Target, the ATP-dependent Clp protease adapter protein ClpS from Gammaproteobacteria: MAEDRFSTGTLELEEAETKVDRPPLFTVVFFNDDFTPMEFVVYVIQKFFGYDHAKSTEVMLQIHNKGKGYCGAFSQEIAETKSQQINQFSKENEHPLKTDIEELGKD

Starting design, a minibinder of 75 residues: SEEARRRRARIEQLERGLAFTFELAELLEAKRRAAEAAGGPEADEELRFLARMKRKHERWIRRIRRMLRELRALE

Co-folded model of the target and the binder:
Amino acid sequence: MAEDRFSTGTLELEEAETKVDRPPLFTVVFFNDDFTPMEFVVYVIQKFFGYDHAKSTEVMLQIHNKGKGYCGAFSQEIAETKSQQINQFSKENEHPLKTDIEELGKD
Amino acid sequence: SEEARRRRARIEQLERGLAFTFELAELLEAKRRAAEAAGGPEADEELRFLARMKRKHERWIRRIRRMLRELRALE
């Protein structure tokens, strides 16, 4: 088909110059555990993401219901920094709460 | 002393945690009543989750109260 050769060959070279993918966004993922106090999880979500108390509590319940919960949408570098800060804050408070990042919209 | 200061701070953290447990108990009960009123398969899943959360919540309350009794006995 004409689409294959001209679209793929020529257009990709020119679209590669103008085809700038949007930088991917990442969320911070909280993992459930049975030892971190529920109010600490709510506090962390409020502190690091600025969610109000009601929203932070709902995320905490989702963590317990689904095994994990999600906060925010950031560039990769910012999401990594927030995740590291949360993990360190949890360690300083002697809780096993863990977070990581996950790319949004990736199949 | 530093030990007494740390113990008092821990007591205060647990007291705030206990206040949260009362707030959470009210929220979980409100969710239970709403799910019962709504009915249906999605509501049934919610009720099963809320039953699990109620059991976790009750264990958490007992743990906080035990830790408070132990720390307050040292004062």
């Amino acid at each position: 088909m004409a689409e294959d050769r001209f679209s793929t060959g020529t257009l990709e070279l020119e679209e590669a110059e103008t085809k700038v993918d949007r930088p991917p966004l990442f969320t911070v993922v909280f993992f459930n555990d049975d030892f971190t106090p529920m109010e600490f999880v709510v506090y962390v979500i409020q502190k690091f993401f600025g969610y109000d108390h009601a929203k932070s509590t709902e995320v905490m319940l989702q963590i317990h219901n689904k095994g994990k919960g999600y906060c925010g949408a950031f560039s990769q570098e910012i999401a990594e920094t927030k995740s590291q800060q949360i993990n360190q804050f949890s360690k300083e408070n002697e809780h096993p709460l863990k977070t990581d990042i996950e790319e949004l919209g990736k199949d | 002393s530093e030990e007494a200061r740390r113990r008092r701070a821990r007591i205060e953290q647990l007291e705030r945690g206990l206040a949260f447990t009362f707030e959470l108990a009210e929220l979980l009960e409100a969710k239970r009543r709403a799910a019962e009123a709504a009915g249906g398969p999605e509501a049934d899943e919610e009720l099963r989750f809320l039953a699990r959360m109620k059991r976790k919540h009750e264990r958490w309350i007992r743990r906080i109260r035990r830790m408070l009794r132990e720390l307050r006995a040292l004062e």

The site on ClpS comprised a loop from Asp34 to Pro37 and an adjoining helical surface, where the nonpolar Met38, Val42, Met60 and Leu61 lay among Glu39, His53, Thr57, Glu58, His64 and Asn65. All structures and binding outcomes described here were computed, and none was measured in an experiment.

From the binder's first helix, Phe20 lay against target Met38, Glu39, Val42, His53 and Met60, while Lys31 paired with target Glu58. From its second helix, Phe49 and Met53 met the target around His64, and Lys56 and Trp60 reached the target's loop.

## Variant 1: K56R and W60I

When K56R and W60I were introduced, predicted binding weakened greatly, and the starting design was retained. Binder Lys56 had formed a salt bridge with target Asp34 and a hydrogen bond with His64, while Trp60 had covered target Thr36 and Pro37 and hydrogen-bonded to Glu39. The variant could not be placed reliably. Losing the broad indole ring was a plausible cause, although neither mutation was tested alone.

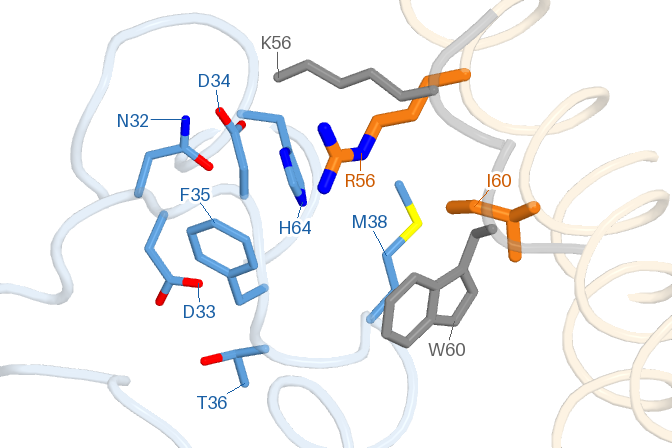
K56R and W60I near target Asp34, Thr36 and His64, with old side chains in gray, new ones in orange and target residues in blue. Throughout, dashed lines are the polar contacts of just the one model drawn; the discussion ignores those that don't recur across predictions.

## Variant 2: H57S

Tighter binding was computed for H57S, which became the best design so far. In the binder's second helix, His57 had made no persistent target contact, and serine only grazed target Met38. However, binder Leu24 gained packing against target Met38, as did binder Met53 against target Leu61, suggesting that the smaller residue let the helices settle more closely.

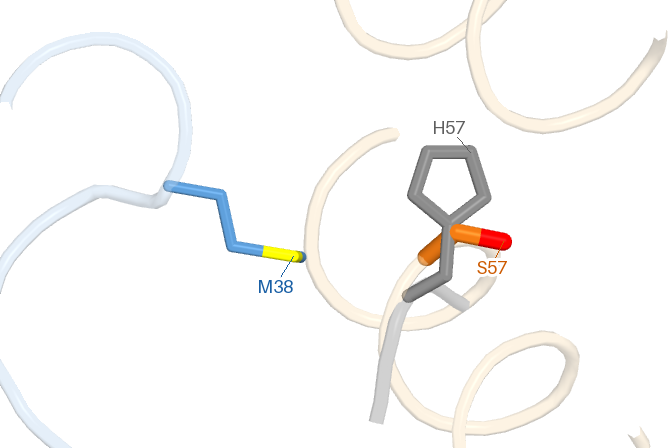
H57S beside target Met38.

## Variant 3: L27K

The L27K variant underperformed the best design so far in predicted binding and was dropped. Leu27, in the binder's first helix, had lightly touched target Thr57, Glu58 and Leu61. Lysine packed against Thr57 and formed a salt bridge with Glu58, but binder Met53 lost its packing against Leu61. The added ion pair apparently did not repay the lost nonpolar contact.

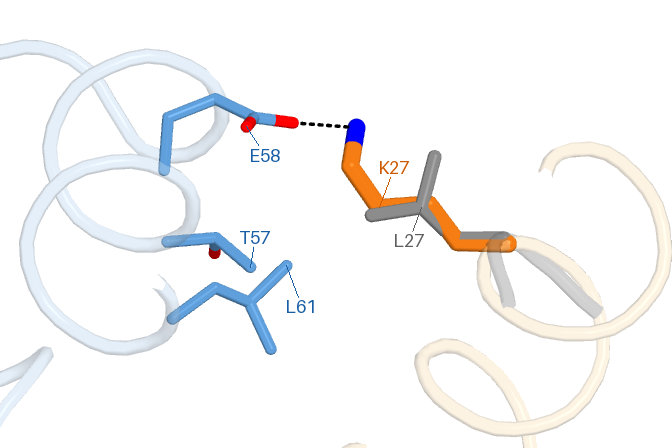
L27K with target Thr57, Glu58 and Leu61.

## Variant 4: Q13R, E46Y and K56L

Together, Q13R, E46Y and K56L were predicted to enhance affinity, and all were carried forward. Binder position 13 remained out of steady contact, while Tyr46 newly brushed target Asn65. Leu56 exchanged lysine's polar bonds to target Asp34 and His64 for light contact with Met38 and His64. A nonpolar residue may have been cheaper to bury here, but the gain could not be assigned to one mutation.

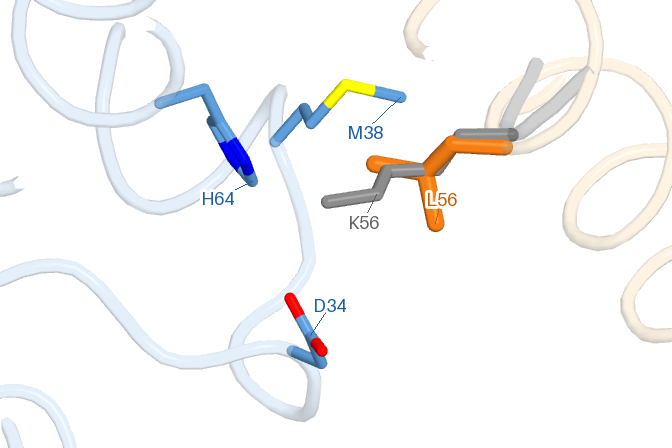
K56L with target Asp34, Met38 and His64.

## Variant 5: G17L and L24F

Introducing G17L and L24F sharply lowered predicted affinity, and neither was kept. In the binder's first helix, Gly17 had just reached target Glu39, and Leu24 had rested on target Met38 and Met60. No dependable binding arrangement emerged. Both mutations added bulk facing the target, so crowding was a possible explanation.

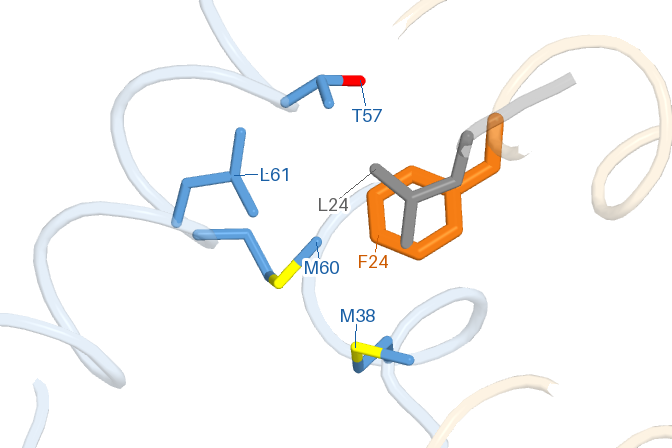
L24F among target Met38, Thr57, Met60 and Leu61.

## Variant 6: G17Y and F49T

G17Y with F49T left the binder's modelled hold much looser, and the pair was discarded. Binder Phe49 had lain against target Leu61, His64 and Asn65, a surface that the small, polar threonine could hardly cover. Tyrosine also put a large ring where glycine had approached target Glu39. Either mutation might explain why no convincing complex was obtained.

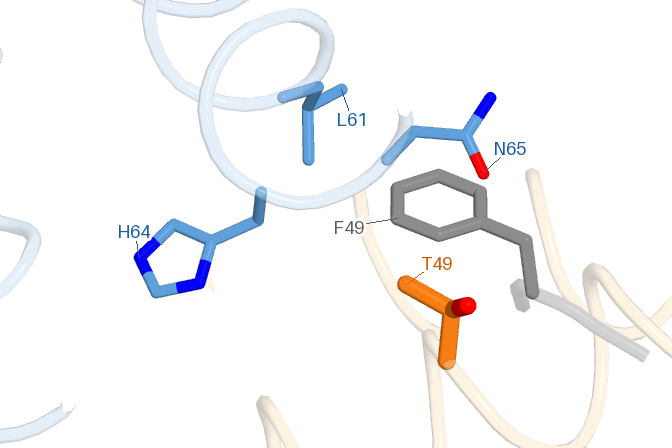
F49T with target Leu61, His64 and Asn65.

## Variant 7: L56M

When L56M was introduced, predicted binding stayed about the same, so leucine remained. The longer, flexible methionine extended from the binder's second helix to pack against target Met38 and His64, which leucine had only skimmed. This fuller contact brought no clear benefit by itself.

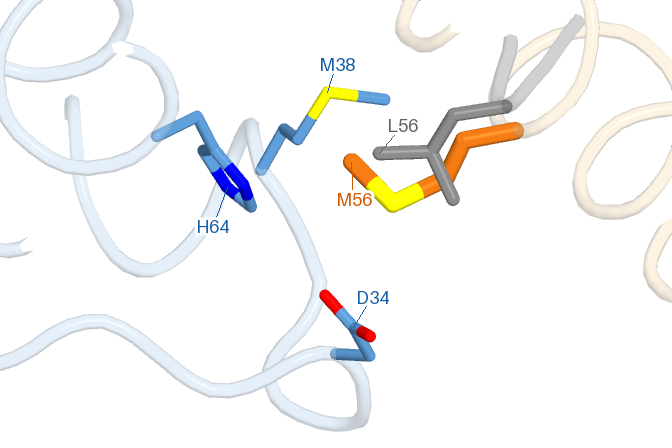
L56M near target Asp34, Met38 and His64.

## Variant 8: E23T and L27Y

Much weaker binding was computed for E23T with L27Y, and both were rejected. In the binder's first helix, Thr23 lost glutamate's slight contact with target His53. Tyr27 went beyond leucine's light contacts, packing against target Glu58 and Leu61 and hydrogen-bonding to Glu58. These contacts did not explain so large a decline.

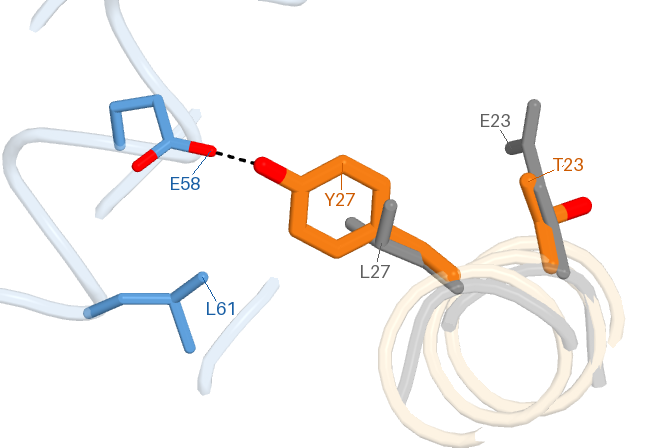
L27Y and E23T with target Glu58 and Leu61, the old binder superimposed on the new pose.

## Variant 9: K31H

The K31H variant fell far below the best design so far in predicted binding and was set aside. Binder Lys31 had formed a salt bridge with target Glu58 while lying against Leu61; histidine kept only a glancing contact with Leu61. Binder Met53 and Trp60 also lost packing against target Leu61 and Met38, respectively. Shorter and mostly uncharged, histidine probably replaced neither lysine's reach nor its charge.

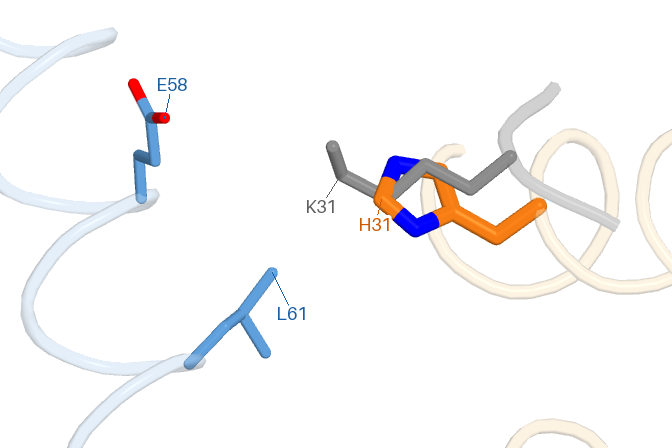
K31H with target Glu58 and Leu61.

## Variant 10: F49Y

F49Y was predicted to be strongly affinity-reducing and was not adopted. Whereas binder Phe49 had covered target Leu61, His64 and Asn65, tyrosine retained only Asn65. Binder Leu24 shifted from target Met60 to Leu61, binder Met53 moved from target His64 to Asn65, and binder Arg52 gained a hydrogen bond to Asn65. Accommodating the hydroxyl group appeared to disturb the wider interface.

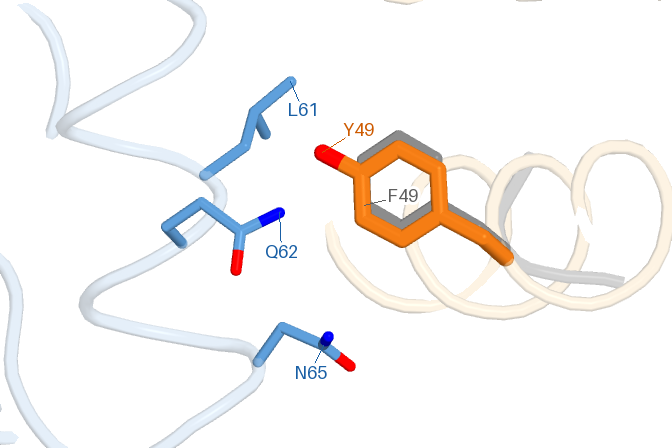
F49Y with target Leu61, Gln62 and Asn65, the old binder superimposed on the new pose.

## Variant 11: F20W, L24E and F49L

Introducing F20W, L24E and F49L greatly lowered predicted affinity, and none was retained. The binder adopted a different pose, with Trp20 against target Pro37, Glu39, Phe40 and Tyr43 instead of the patch around Val42. Glu24 met target Glu39 rather than Met38 and Met60, and Leu49 left the target's His64 region for Ala54. A larger ring and a charge facing methionines may both have disfavored the original fit.

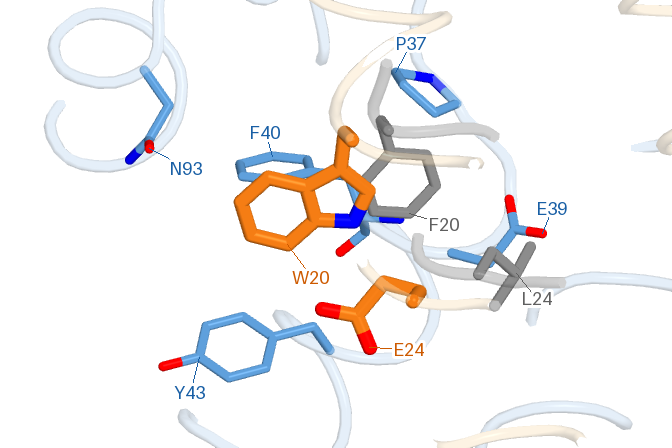
F20W and L24E with target Pro37, Glu39, Phe40 and Tyr43, the old binder superimposed on the new pose.

## Variant 12: T21H and L56M

T21H with L56M left the modelled hold tighter, and this variant became the best design so far. Unlike threonine, binder His21 packed against target Met38, while Met56 again engaged target Met38 and His64 more fully than leucine. Met38 also gained binder Met53 as a partner but lost binder Leu24 and Trp60, and Leu24 withdrew from target Met60. Because L56M alone had been neutral, His21 probably supplied the gain, independently or in concert with Met56.

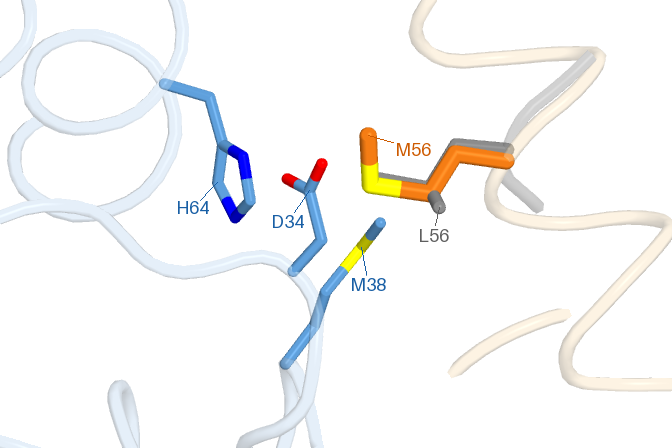
L56M beside target Asp34, Met38 and His64.

## Variant 13: G17S, R52D and S57L

When G17S, R52D and S57L were introduced, predicted binding weakened severely, and the set was dropped. Binder Ser17 turned a faint contact with target Glu39 into a hydrogen bond, Asp52 lost arginine's light contacts with target His64 and Asn65, and Leu57, like serine, only grazed target Met38. Binder Leu24 and Leu28 gained packing, but Phe20, His21 and Phe49 lost theirs against target Met60, Met38 and Leu61, respectively. These losses may have outweighed the gains.

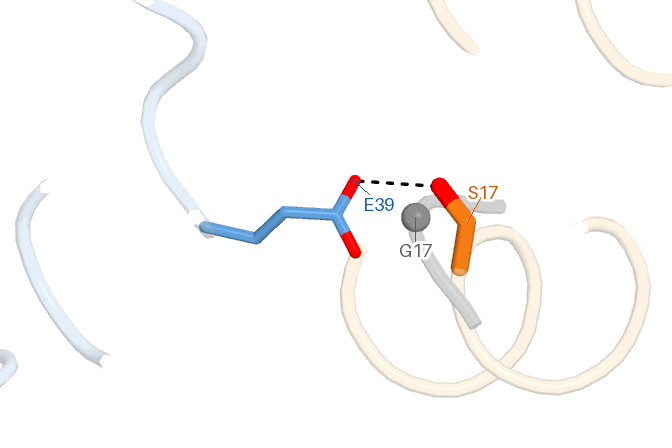
G17S beside target Glu39.

## Variant 14: L24F, A37R and W60I

Far weaker binding was computed for L24F, A37R and W60I, which were discarded. Binder Phe24 replaced leucine's marginal contacts with packing against target Met38, Thr57, Met60 and Leu61, and binder position 37 stayed out of steady contact. Ile60 merely brushed target Met38, abandoning tryptophan's coverage of Phe35, Thr36 and Pro37. Uncovering this loop was a plausible cause, although the bulk of Phe24 could also have contributed.

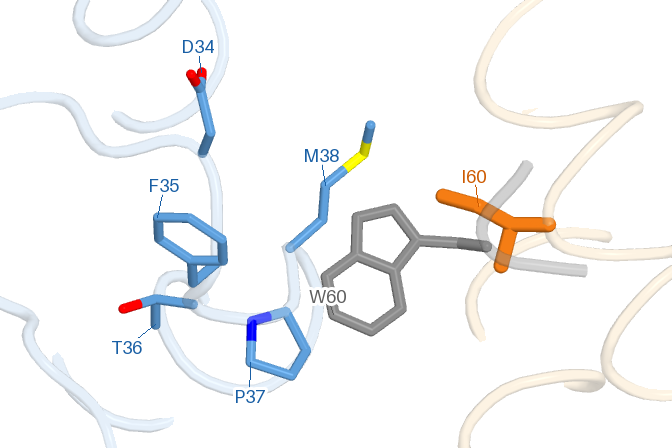
W60I with target Phe35, Thr36, Pro37 and Met38.

## Variant 15: G17E

The G17E variant roughly matched the best design so far in predicted binding and did not replace it. Binder Glu17 lightly touched target Pro37 as well as Glu39, while binder Phe20 lost its packing against target Met60. Glycine therefore seemed dispensable, and size alone at position 17 was unlikely to explain the earlier declines.

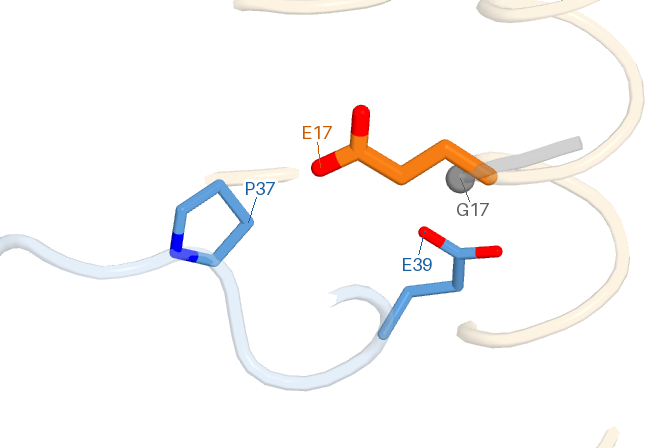
G17E with target Pro37 and Glu39.

## Variant 16: F20K, E23Q and W60E

The combination of F20K, E23Q and W60E was predicted to reduce affinity greatly and was rejected. Binder Phe20 had occupied the patch around target Val42, Glu23 had skimmed target His53, and Trp60 had covered the target's loop. No reliable complex was found, probably because both aromatic residues had given way to charges, which are costly to remove from water.

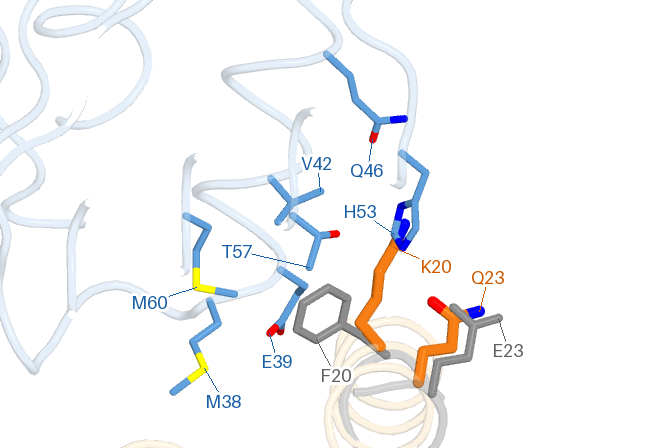
F20K and E23Q near target Met38, Val42, His53 and Met60, the variant superimposed on the earlier design's pose.

## Variant 17: L24W

Introducing L24W lowered predicted affinity steeply, so leucine was kept. Binder Leu24 had made only light contact with target Met38, Thr57 and Leu61, yet with tryptophan the binder could not be positioned with confidence. The indole was probably too large, a reminder that sparse contact need not mean spare room.

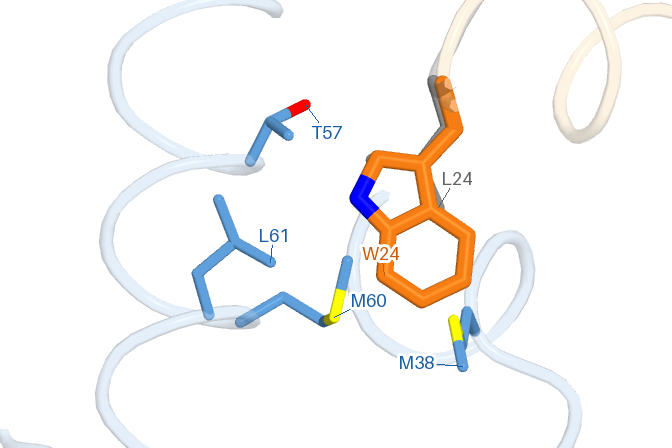
L24W among target Met38, Thr57, Met60 and Leu61, the variant superimposed on the earlier design's pose.

## The final design and the preferences of the site

Variant 12 was the best overall, carrying Q13R, T21H, E46Y, K56M and H57S. Its interface was modelled confidently, and its predicted binding was far better than that of the starting design.

Final design: SEEARRRRARIERLERGLAFHFELAELLEAKRRAAEAAGGPEADEYLRFLARMKRMSERWIRRIRRMLRELRALE

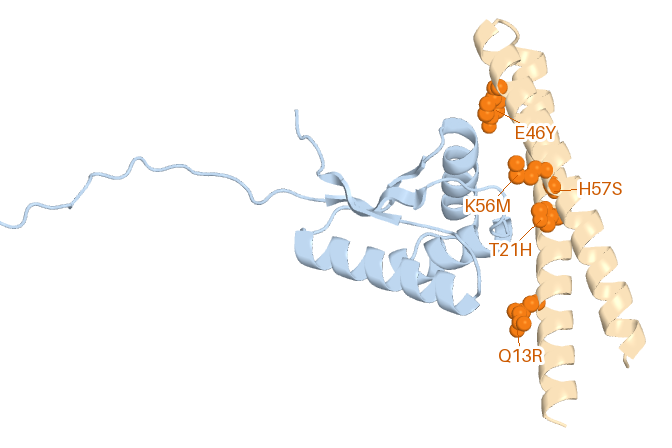
The final complex, with the target in pale blue, the binder in pale orange and side chains that differ from the start as orange spheres.

The predictions favored a largely nonpolar interface built on three aromatic binder residues: Phe20 against target Met38, Glu39, Val42, His53 and Met60; Phe49 against target Leu61, His64 and Asn65; and Trp60 across the target's loop. Between them, binder His21 and the flexible Met53 and Met56 gathered around target Met38, with a small serine preferred to histidine at binder position 57. Binder Lys31 supplied a long, positively charged side chain for target Glu58 and Leu61.

The predictions disfavored tryptophan at binder position 24, lysine at 27, histidine at 31 and tyrosine at 49. Every variant that replaced binder Phe20 or Trp60 also fared far worse, although always alongside other mutations. Added polar bonds did not reliably help, and the designs that were favored kept the aromatic contacts and the salt bridge to target Glu58 while packing more fully around target Met38.